The target was a DUF3870 domain-containing protein from Eubacteriales.

Target sequence: MDYSPDTVFITGQARPAKEDAISLVHGVFYLGLIVDRKTGRIEDAQCNTILPMTDRFVHSLIVGKRLVEDMEELEKIIRSRYFALTQRALLASLKDARNQYLNLCRREEKI

Starting nanobody (numbered sequentially, not by an antibody scheme): DVQLVESGGGLVQPGGSLRLSCAASESDFDYVRSAWYRQGPGEQRELVAVILGGIEPQYADSVKGRFTISRDNAKNMVYLLMSNLRPEDTAVYYCNRGRGEPWGQGTQVTVSS

Co-folded model of the target and the binder:
Amino acid sequence: MDYSPDTVFITGQARPAKEDAISLVHGVFYLGLIVDRKTGRIEDAQCNTILPMTDRFVHSLIVGKRLVEDMEELEKIIRSRYFALTQRALLASLKDARNQYLNLCRREEKI
Amino acid sequence: DVQLVESGGGLVQPGGSLRLSCAASESDFDYVRSAWYRQGPGEQRELVAVILGGIEPQYADSVKGRFTISRDNAKNMVYLLMSNLRPEDTAVYYCNRGRGEPWGQGTQVTVSS
């Protein structure tokens, strides 16, 4: 499946607790997002967890949401449905990704 | 394509207040960026305020502390609350969401001395 030319790849990262890092491929929680550039809607998502089931579940929770306007809703969904040691890391990585996306938007504002 | 319609302008005395509104003609596109611009007589259109996704408002120095941009995500509405208006704020005010978007008719704000 090809992504629309209107999408961008945005990443977010977070340092998990030492115990949680064993469940991650690289010891840092890493979240990759395909985001619609104009709206901030998450079109696709993948994290660096070892279990494919974790990746699919996270994907199911966040795809379709807007990275900026829907952050409170995303936090609520994750806190209520993602009971894993990496919960805080996922939330932090989403907020990091939001910041990276906002930085991109700000660069377009400069004259 | 979404067309934006500005409203809420008018004639006001110096020191007065106005609230401008911006509505989309269609609800299916929800751009993260919302901005207000203004154009005075014989001048270029200038950015006045911008808000990204309902957060992080930024303002031109000339209006900082007097103007407040806000966004109602549920209604897809953008507002500009203008307080302590000055004659130099007289302009046609436009809302826009990004590069390449068509401009609306704008709404005239006139601050009489």

All structures and binding changes described here were computational predictions, not measurements.

## Candidate 1: Asp30→Gly

Asp30→Gly, in the binder's CDR1, ranked worse than the starting design, which remained the baseline. Asp30 had formed a salt bridge with target Arg66, although it also sat near the like-charged target Glu69. With glycine, the complex could not be placed reliably. Losing the bridge, or loosening the loop, probably cost more than relieving the repulsion gained.

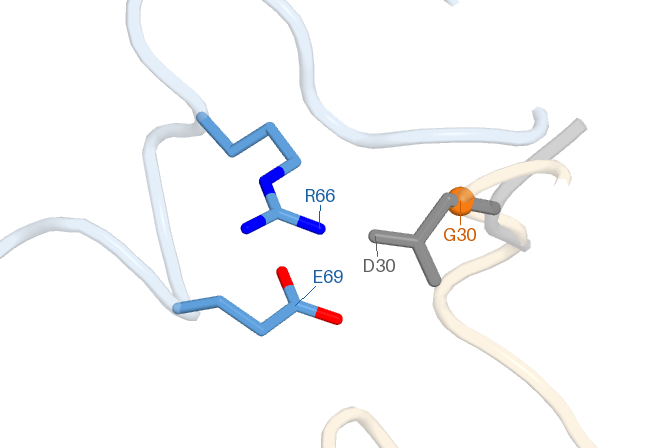
Asp30→Gly beside target Arg66 and Glu69, with the old side chain in gray, the new residue in orange and target residues in blue. The close-ups each come from a single predicted structure, whose polar contacts are dashed; some don't hold up in repeat predictions, and the text doesn't count them.

## Candidate 2: Leu52→Pro/Gly53→Lys

The modelled interaction got weaker with Leu52→Pro/Gly53→Lys in CDR2, and the pair was dropped. Leu52 had rested against Leu102 and Cys105 on a target helix, while Gly53 only grazed target Val68 and Glu69. No dependable binding geometry emerged. Proline may have distorted the loop, or lysine may have lacked room, but their effects could not be separated.

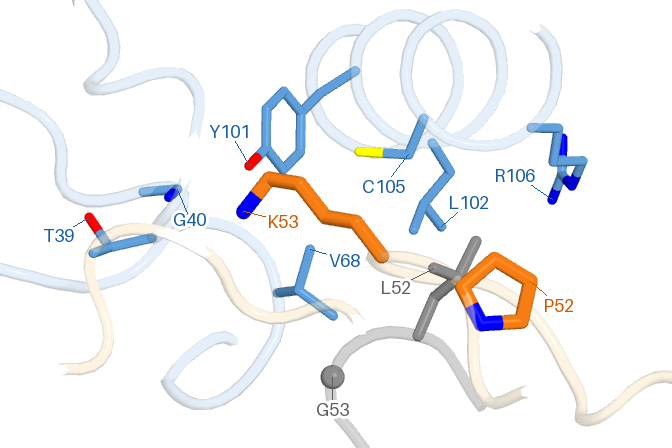
Leu52→Pro/Gly53→Lys laid onto the baseline pose, near target Val68, Tyr101, Leu102 and Cys105.

## Candidate 3: Val50→Tyr

Val50→Tyr in CDR2 left the ranking essentially unchanged. Valine scarcely reached target Glu109, whereas the larger tyrosine lay against it. The added contact brought no evident benefit, so the baseline kept valine.

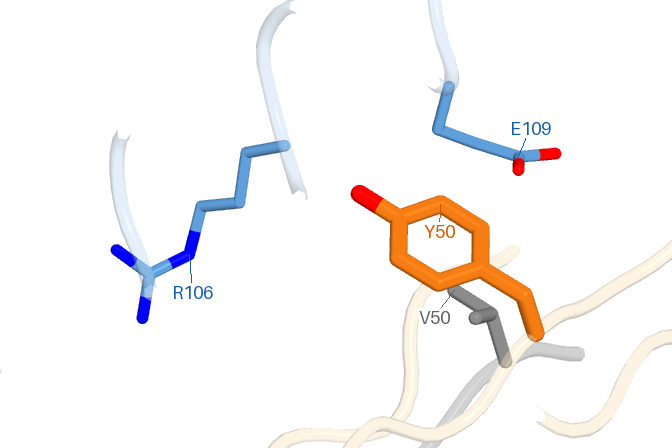
Val50→Tyr with target Arg106 and Glu109.

## Candidate 4: Val32→Trp

With Val32→Trp in CDR1, the design ranked far worse and was set aside. Val32 had made a backbone-to-backbone hydrogen bond with target Lys38 and tucked its side chain against target Val68 and Tyr101. The variant's placement was uncertain. A likely explanation is that the indole was too bulky to fit while the two backbones stayed paired.

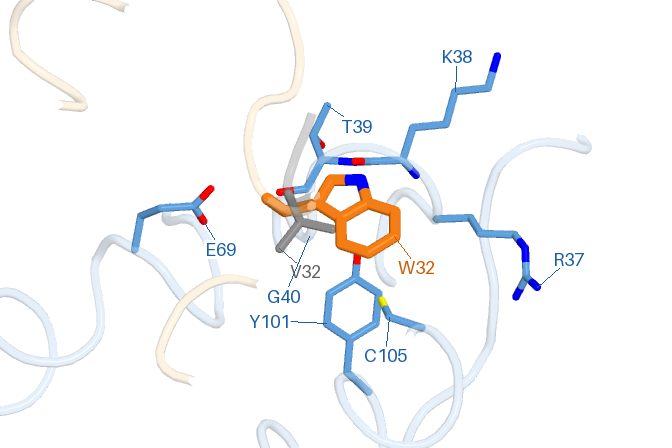
Val32→Trp superimposed on the baseline pose, among target residues including Lys38, Thr39 and Tyr101.

## Candidate 5: Tyr31→Phe

Tyr31→Phe weakened the modelled interaction, so tyrosine stayed. This CDR1 residue had both leaned on target Lys38 and hydrogen-bonded to it. Phenylalanine keeps the ring but lacks the hydroxyl, which suggests that the polar group mattered here, though the variant gave no trustworthy complex in which to check.

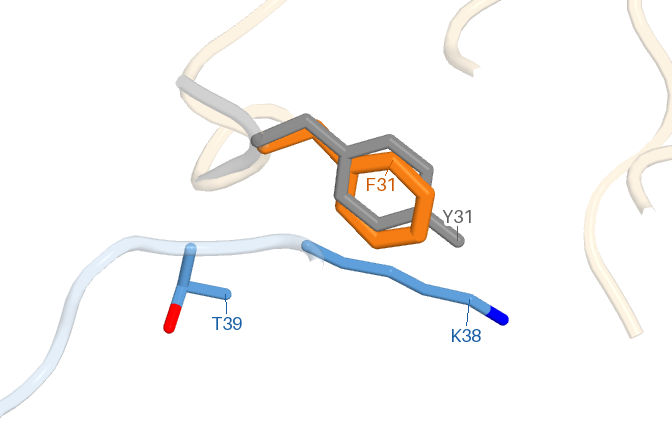
Tyr31→Phe next to target Lys38 and Thr39.

## Candidate 6: Gly98→Thr

Gly98→Thr in CDR3 ranked better and became the baseline. Neither residue held a steady contact with the target, so direct contacts did not explain the gain. Elsewhere, binder Val50 settled against target Glu109, and binder Arg99 gained a hydrogen bond to the backbone of target Glu108. Binder Arg71 also came near the like-charged target Arg66. Threonine allows fewer backbone conformations than glycine and may have steadied CDR3, positioning the neighbouring Arg99.

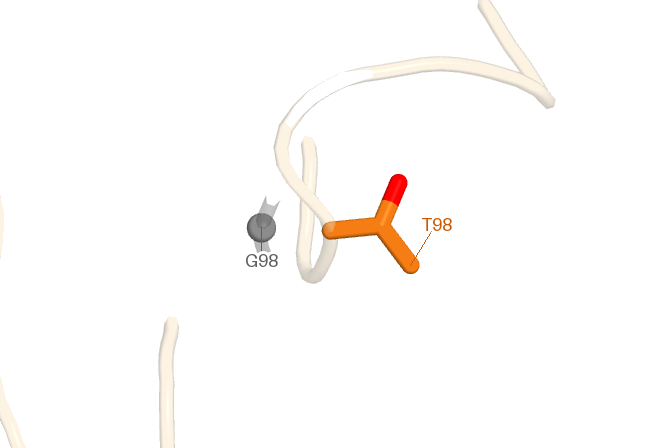
Gly98→Thr, with no target residue near enough to be drawn.

## Candidate 7: Arg33→Ile

The modelled interaction became much weaker with Arg33→Ile in CDR1, which was not kept. Arg33 had lain along target Glu109 and formed a salt bridge with it. The isoleucine variant had no convincing docked arrangement, plausibly because a short hydrocarbon side chain supplied neither the reach nor the charge to pair with that carboxylate.

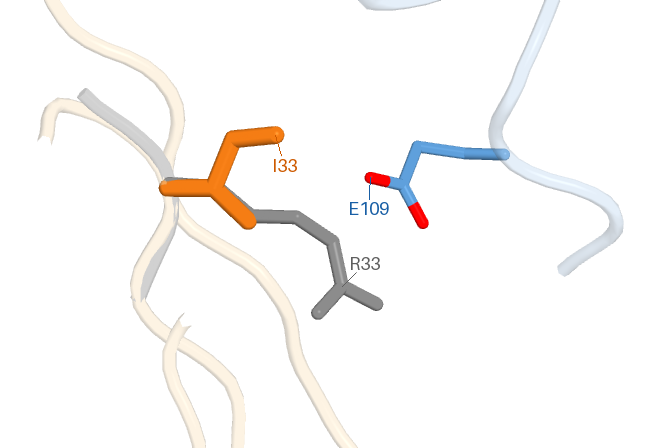
Arg33→Ile laid onto the baseline pose, with target Glu109.

## Candidate 8: Ile55→Leu

Ile55→Leu in CDR2 ranked worse, leaving the baseline as it was. Isoleucine had touched target Val68, but leucine met target Leu102 instead. Binder Leu52 traded target Leu102 for Arg106, and binder Glu56 lost its salt bridge to that arginine.

There were gains too: binder Tyr31 reached target Thr39, binder Asn73 hydrogen-bonded to target Glu69, and binder Arg71 was no longer close to target Arg66. These apparently did not offset the rearrangement around CDR2, all from moving one branch in a side chain.

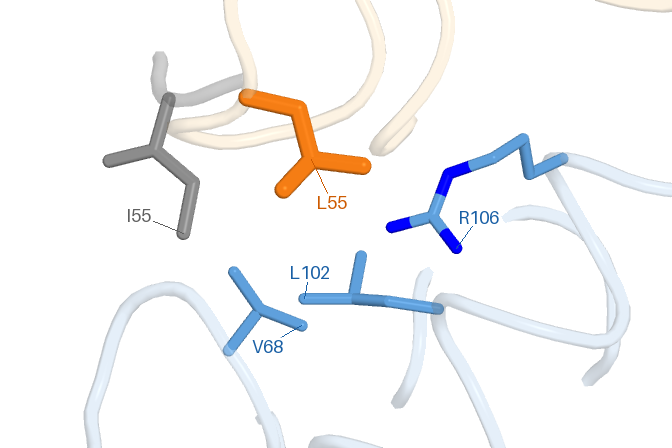
Ile55→Leu with target Val68, Leu102 and Arg106.

## Candidate 9: Gly53→Asn

Gly53→Asn ranked far worse and was discarded. Glycine had only brushed target Val68 and Glu69, and with asparagine the binder could not be positioned with confidence. As the lysine-containing pair in candidate 2 had also lost ground, this position may have had little space for a side chain, or needed a backbone shape that glycine adopts most easily.

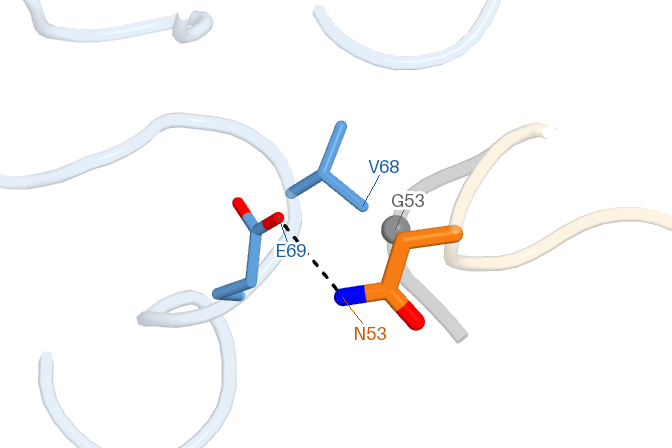
Gly53→Asn beside target Val68 and Glu69.

## Candidate 10: Tyr31→Met/Leu52→Val

Together, Tyr31→Met/Leu52→Val made the modelled interaction much weaker, and neither was carried forward. In this baseline, Tyr31 rested on target Lys38 without its earlier hydrogen bond, and Leu52 covered target Leu102 and Cys105. The variant yielded no reliable complex. Removing the aromatic ring, shortening the reach toward the helix, or both could have been responsible.

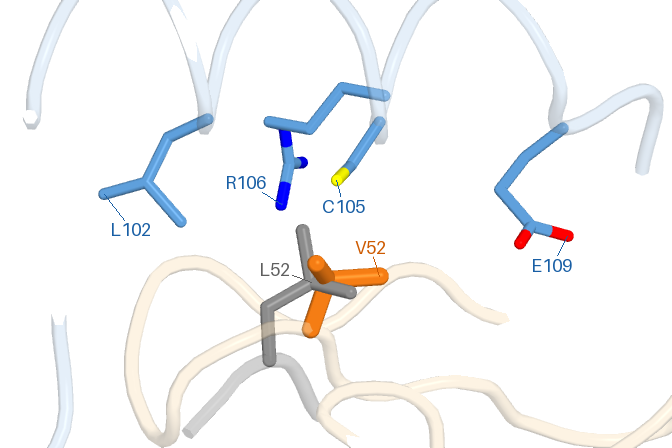
The Leu52→Val substitution with target Leu102, Cys105, Arg106 and Glu109.

## Candidate 11: Arg99→Gln

The design ranked worse with Arg99→Gln in CDR3, so arginine stayed. Arg99 had sat against target Glu108, hydrogen-bonded to its backbone, and formed salt bridges with both Glu108 and Glu109. Glutamine preserved the packing and the hydrogen bond but not the bridges, pointing to lost charge pairing as the likely cost.

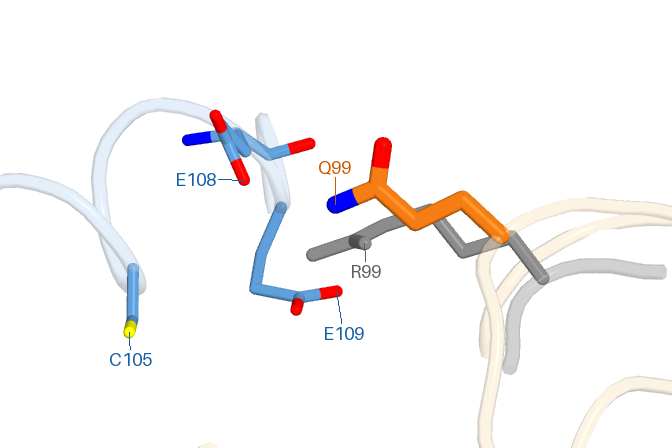
Arg99→Gln near target Cys105, Glu108 and Glu109.

## Candidate 12: Arg99→Phe

Arg99→Phe sharply weakened the modelled interaction and was rejected. Phenylalanine could not replace arginine's salt bridges to target Glu108 and Glu109, and the complex was poorly defined. Unlike glutamine, its side chain also cannot donate a hydrogen bond, which may explain the larger penalty beside this acidic patch.

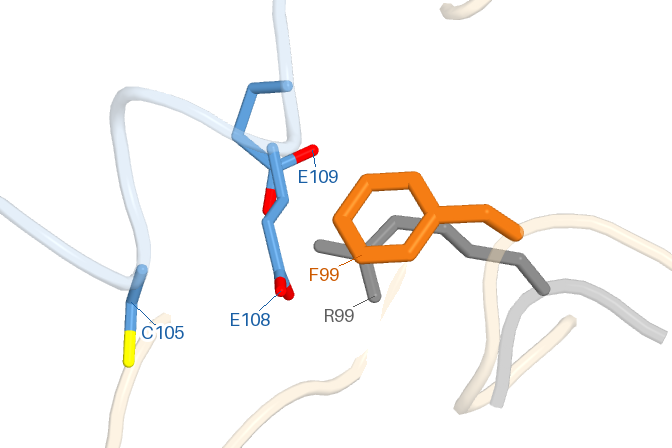
Arg99→Phe with target Cys105, Glu108 and Glu109.

## Candidate 13: Tyr31→Asp/Arg33→Val

The CDR1 pair Tyr31→Asp/Arg33→Val ranked far worse, and the baseline held. It removed both the ring lying against target Lys38 and the charge paired with target Glu109, leaving no credible binding mode. Candidate 7 suggested that losing Arg33 could have been enough, but the aspartate's share was unknown.

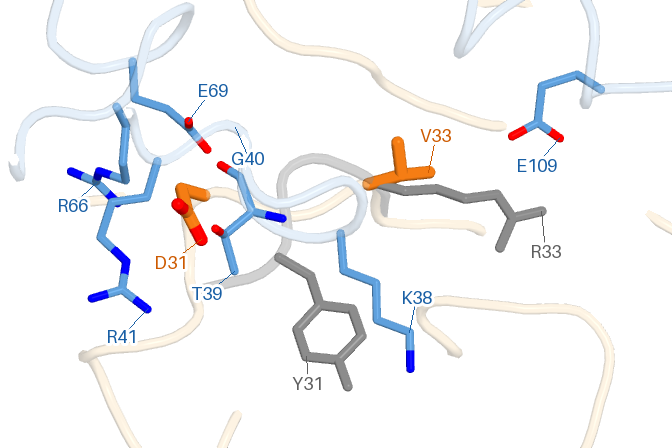
Tyr31→Asp/Arg33→Val overlaid on the baseline pose, with target residues including Lys38, Thr39 and Glu109.

## Candidate 14: Leu52→Gln

A much weaker modelled interaction followed Leu52→Gln, which was not adopted. Leucine had offered a nonpolar surface to target Leu102 and Cys105. The variant's contacts could not be read with confidence, but an amide is costly to bury without hydrogen-bond partners and probably suited this hydrophobic patch poorly.

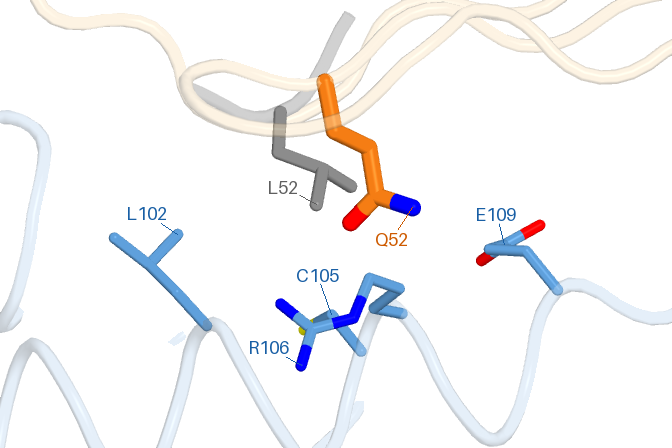
Leu52→Gln facing target Leu102, Cys105, Arg106 and Glu109.

## Candidate 15: Gln58→Ile

Gln58→Ile in CDR2 ranked about level with the baseline and was not retained. Glutamine had touched target Ile111, and isoleucine kept that contact while adding target Arg106. As with Val50→Tyr, extra packing did not move the ranking, for reasons the contacts left unclear.

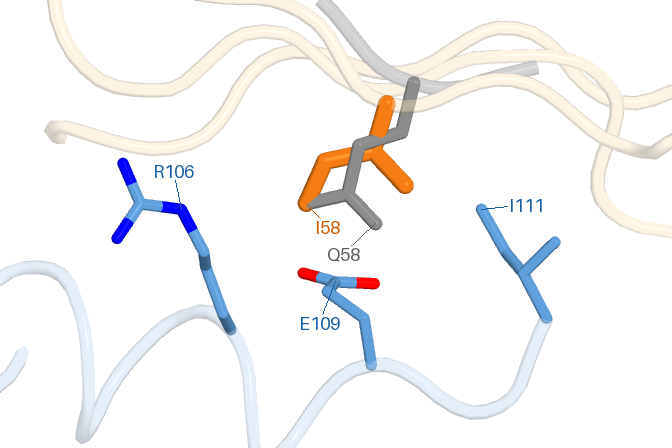
Gln58→Ile with target Arg106, Glu109 and Ile111.

## Candidate 16: Leu52→Trp/Arg99→His

The modelled interaction got stronger with Leu52→Trp/Arg99→His, and both entered the baseline. Trp52 kept leucine's contacts with target Leu102 and Cys105 and extended to Arg106 and Glu109. His99 retained the packing against target Glu108 and the hydrogen bond to its backbone, while exchanging arginine's salt bridges for a hydrogen bond to target Glu109.

The broad indole plausibly covered the helix better, while histidine kept a polar link that glutamine had lacked. Neither substitution was tried alone, however, so the gain belonged to the pair.

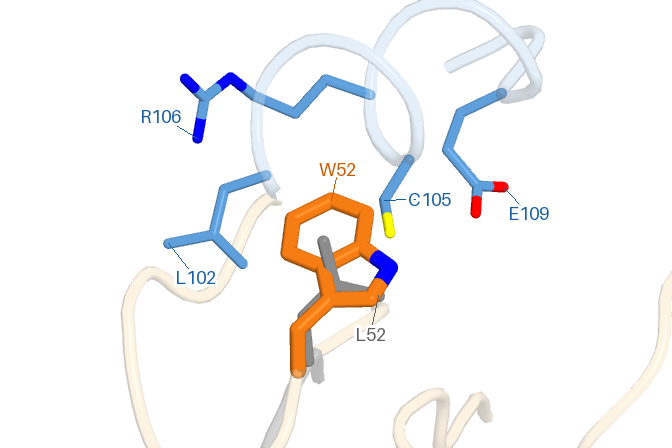
The Leu52→Trp substitution with target Leu102, Cys105, Arg106 and Glu109.

## Candidate 17: Gln58→Met

Gln58→Met ranked better and was carried forward. In the updated baseline, Gln58 lay against target Arg106, whereas methionine spanned both Arg106 and Ile111. Isoleucine had reached the same residues without benefit, so hydrophobicity alone seemed insufficient. Methionine's flexible, unbranched chain may have fitted better, although the intervening substitutions at binder positions 52 and 99 could also have mattered.

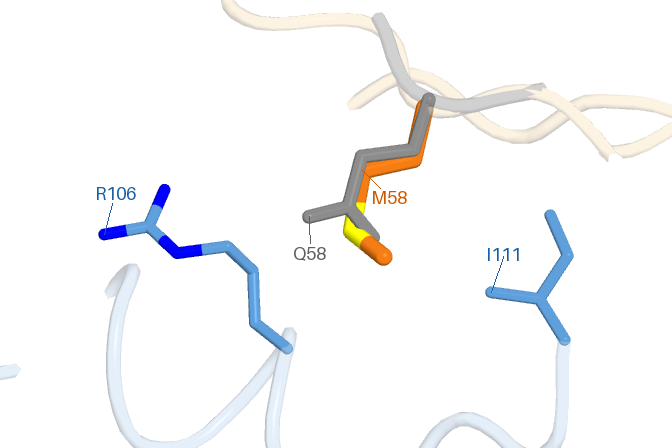
Gln58→Met beside target Arg106 and Ile111.

## Candidate 18: Val32→Ile

Val32→Ile made the modelled interaction weaker, and valine was kept. The backbone hydrogen bond to target Lys38 survived, as did contacts with target Thr39 and Val68. Isoleucine gained packing against target Lys38 and Glu69 but lost target Tyr101. Taken with the tryptophan result, this suggested a site sized for valine, where even one more carbon disturbed the fit.

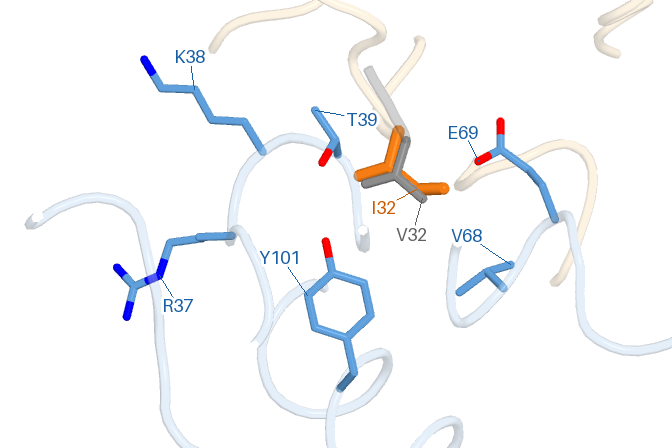
Val32→Ile among target Lys38, Thr39, Val68, Glu69 and Tyr101.

## What the predictions favored

The best design was candidate 17, carrying Leu52→Trp/Gln58→Met/Gly98→Thr/Arg99→His. It ranked far better than the starting nanobody, and its interface was predicted with confidence.

Final sequence: DVQLVESGGGLVQPGGSLRLSCAASESDFDYVRSAWYRQGPGEQRELVAVIWGGIEPMYADSVKGRFTISRDNAKNMVYLLMSNLRPEDTAVYYCNRTHGEPWGQGTQVTVSS

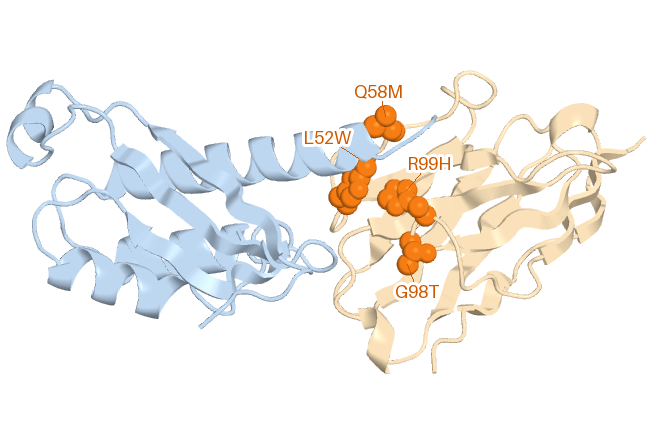
The whole final complex, with the target in pale blue, the binder in pale orange and side chains that differ from the start as orange spheres.

Along the target's helix and tail, the predictions favored broad, largely nonpolar coverage. Binder Trp52 spanned target Leu102, Cys105, Arg106 and Glu109, and the flexible Met58 reached target Arg106 and Ile111, with binder Leu47 and Val50 adding packing nearby. Polar partners bordered this patch: binder Arg33 paired with target Glu109, and binder Glu56 with target Arg106. Binder position 99 did best with a side chain able to bond to Glu109, either arginine or, alongside Trp52, histidine. Threonine was preferred to glycine at position 98, perhaps for loop shape.

Against the target's loops, the predictions favored the existing close fit. That meant tyrosine at binder position 31 against target Lys38, a small valine at 32 pairing backbones with that lysine, glycine at 53, and isoleucine at 55 against target Val68. Framework Arg71 supplied a salt bridge to target Glu69. Aspartate outranked glycine at binder position 30, although it ended up against target Thr39 rather than bridged to Arg66.

The changes to avoid, by these predictions, were larger side chains at binder positions 32 and 53, leucine at 55, glutamine at 52, replacement of Tyr31, and hydrophobic residues at 33 or 99, where the binder faced the target's glutamates. Proline and valine at 52 were also disfavored, though each appeared only with a second substitution.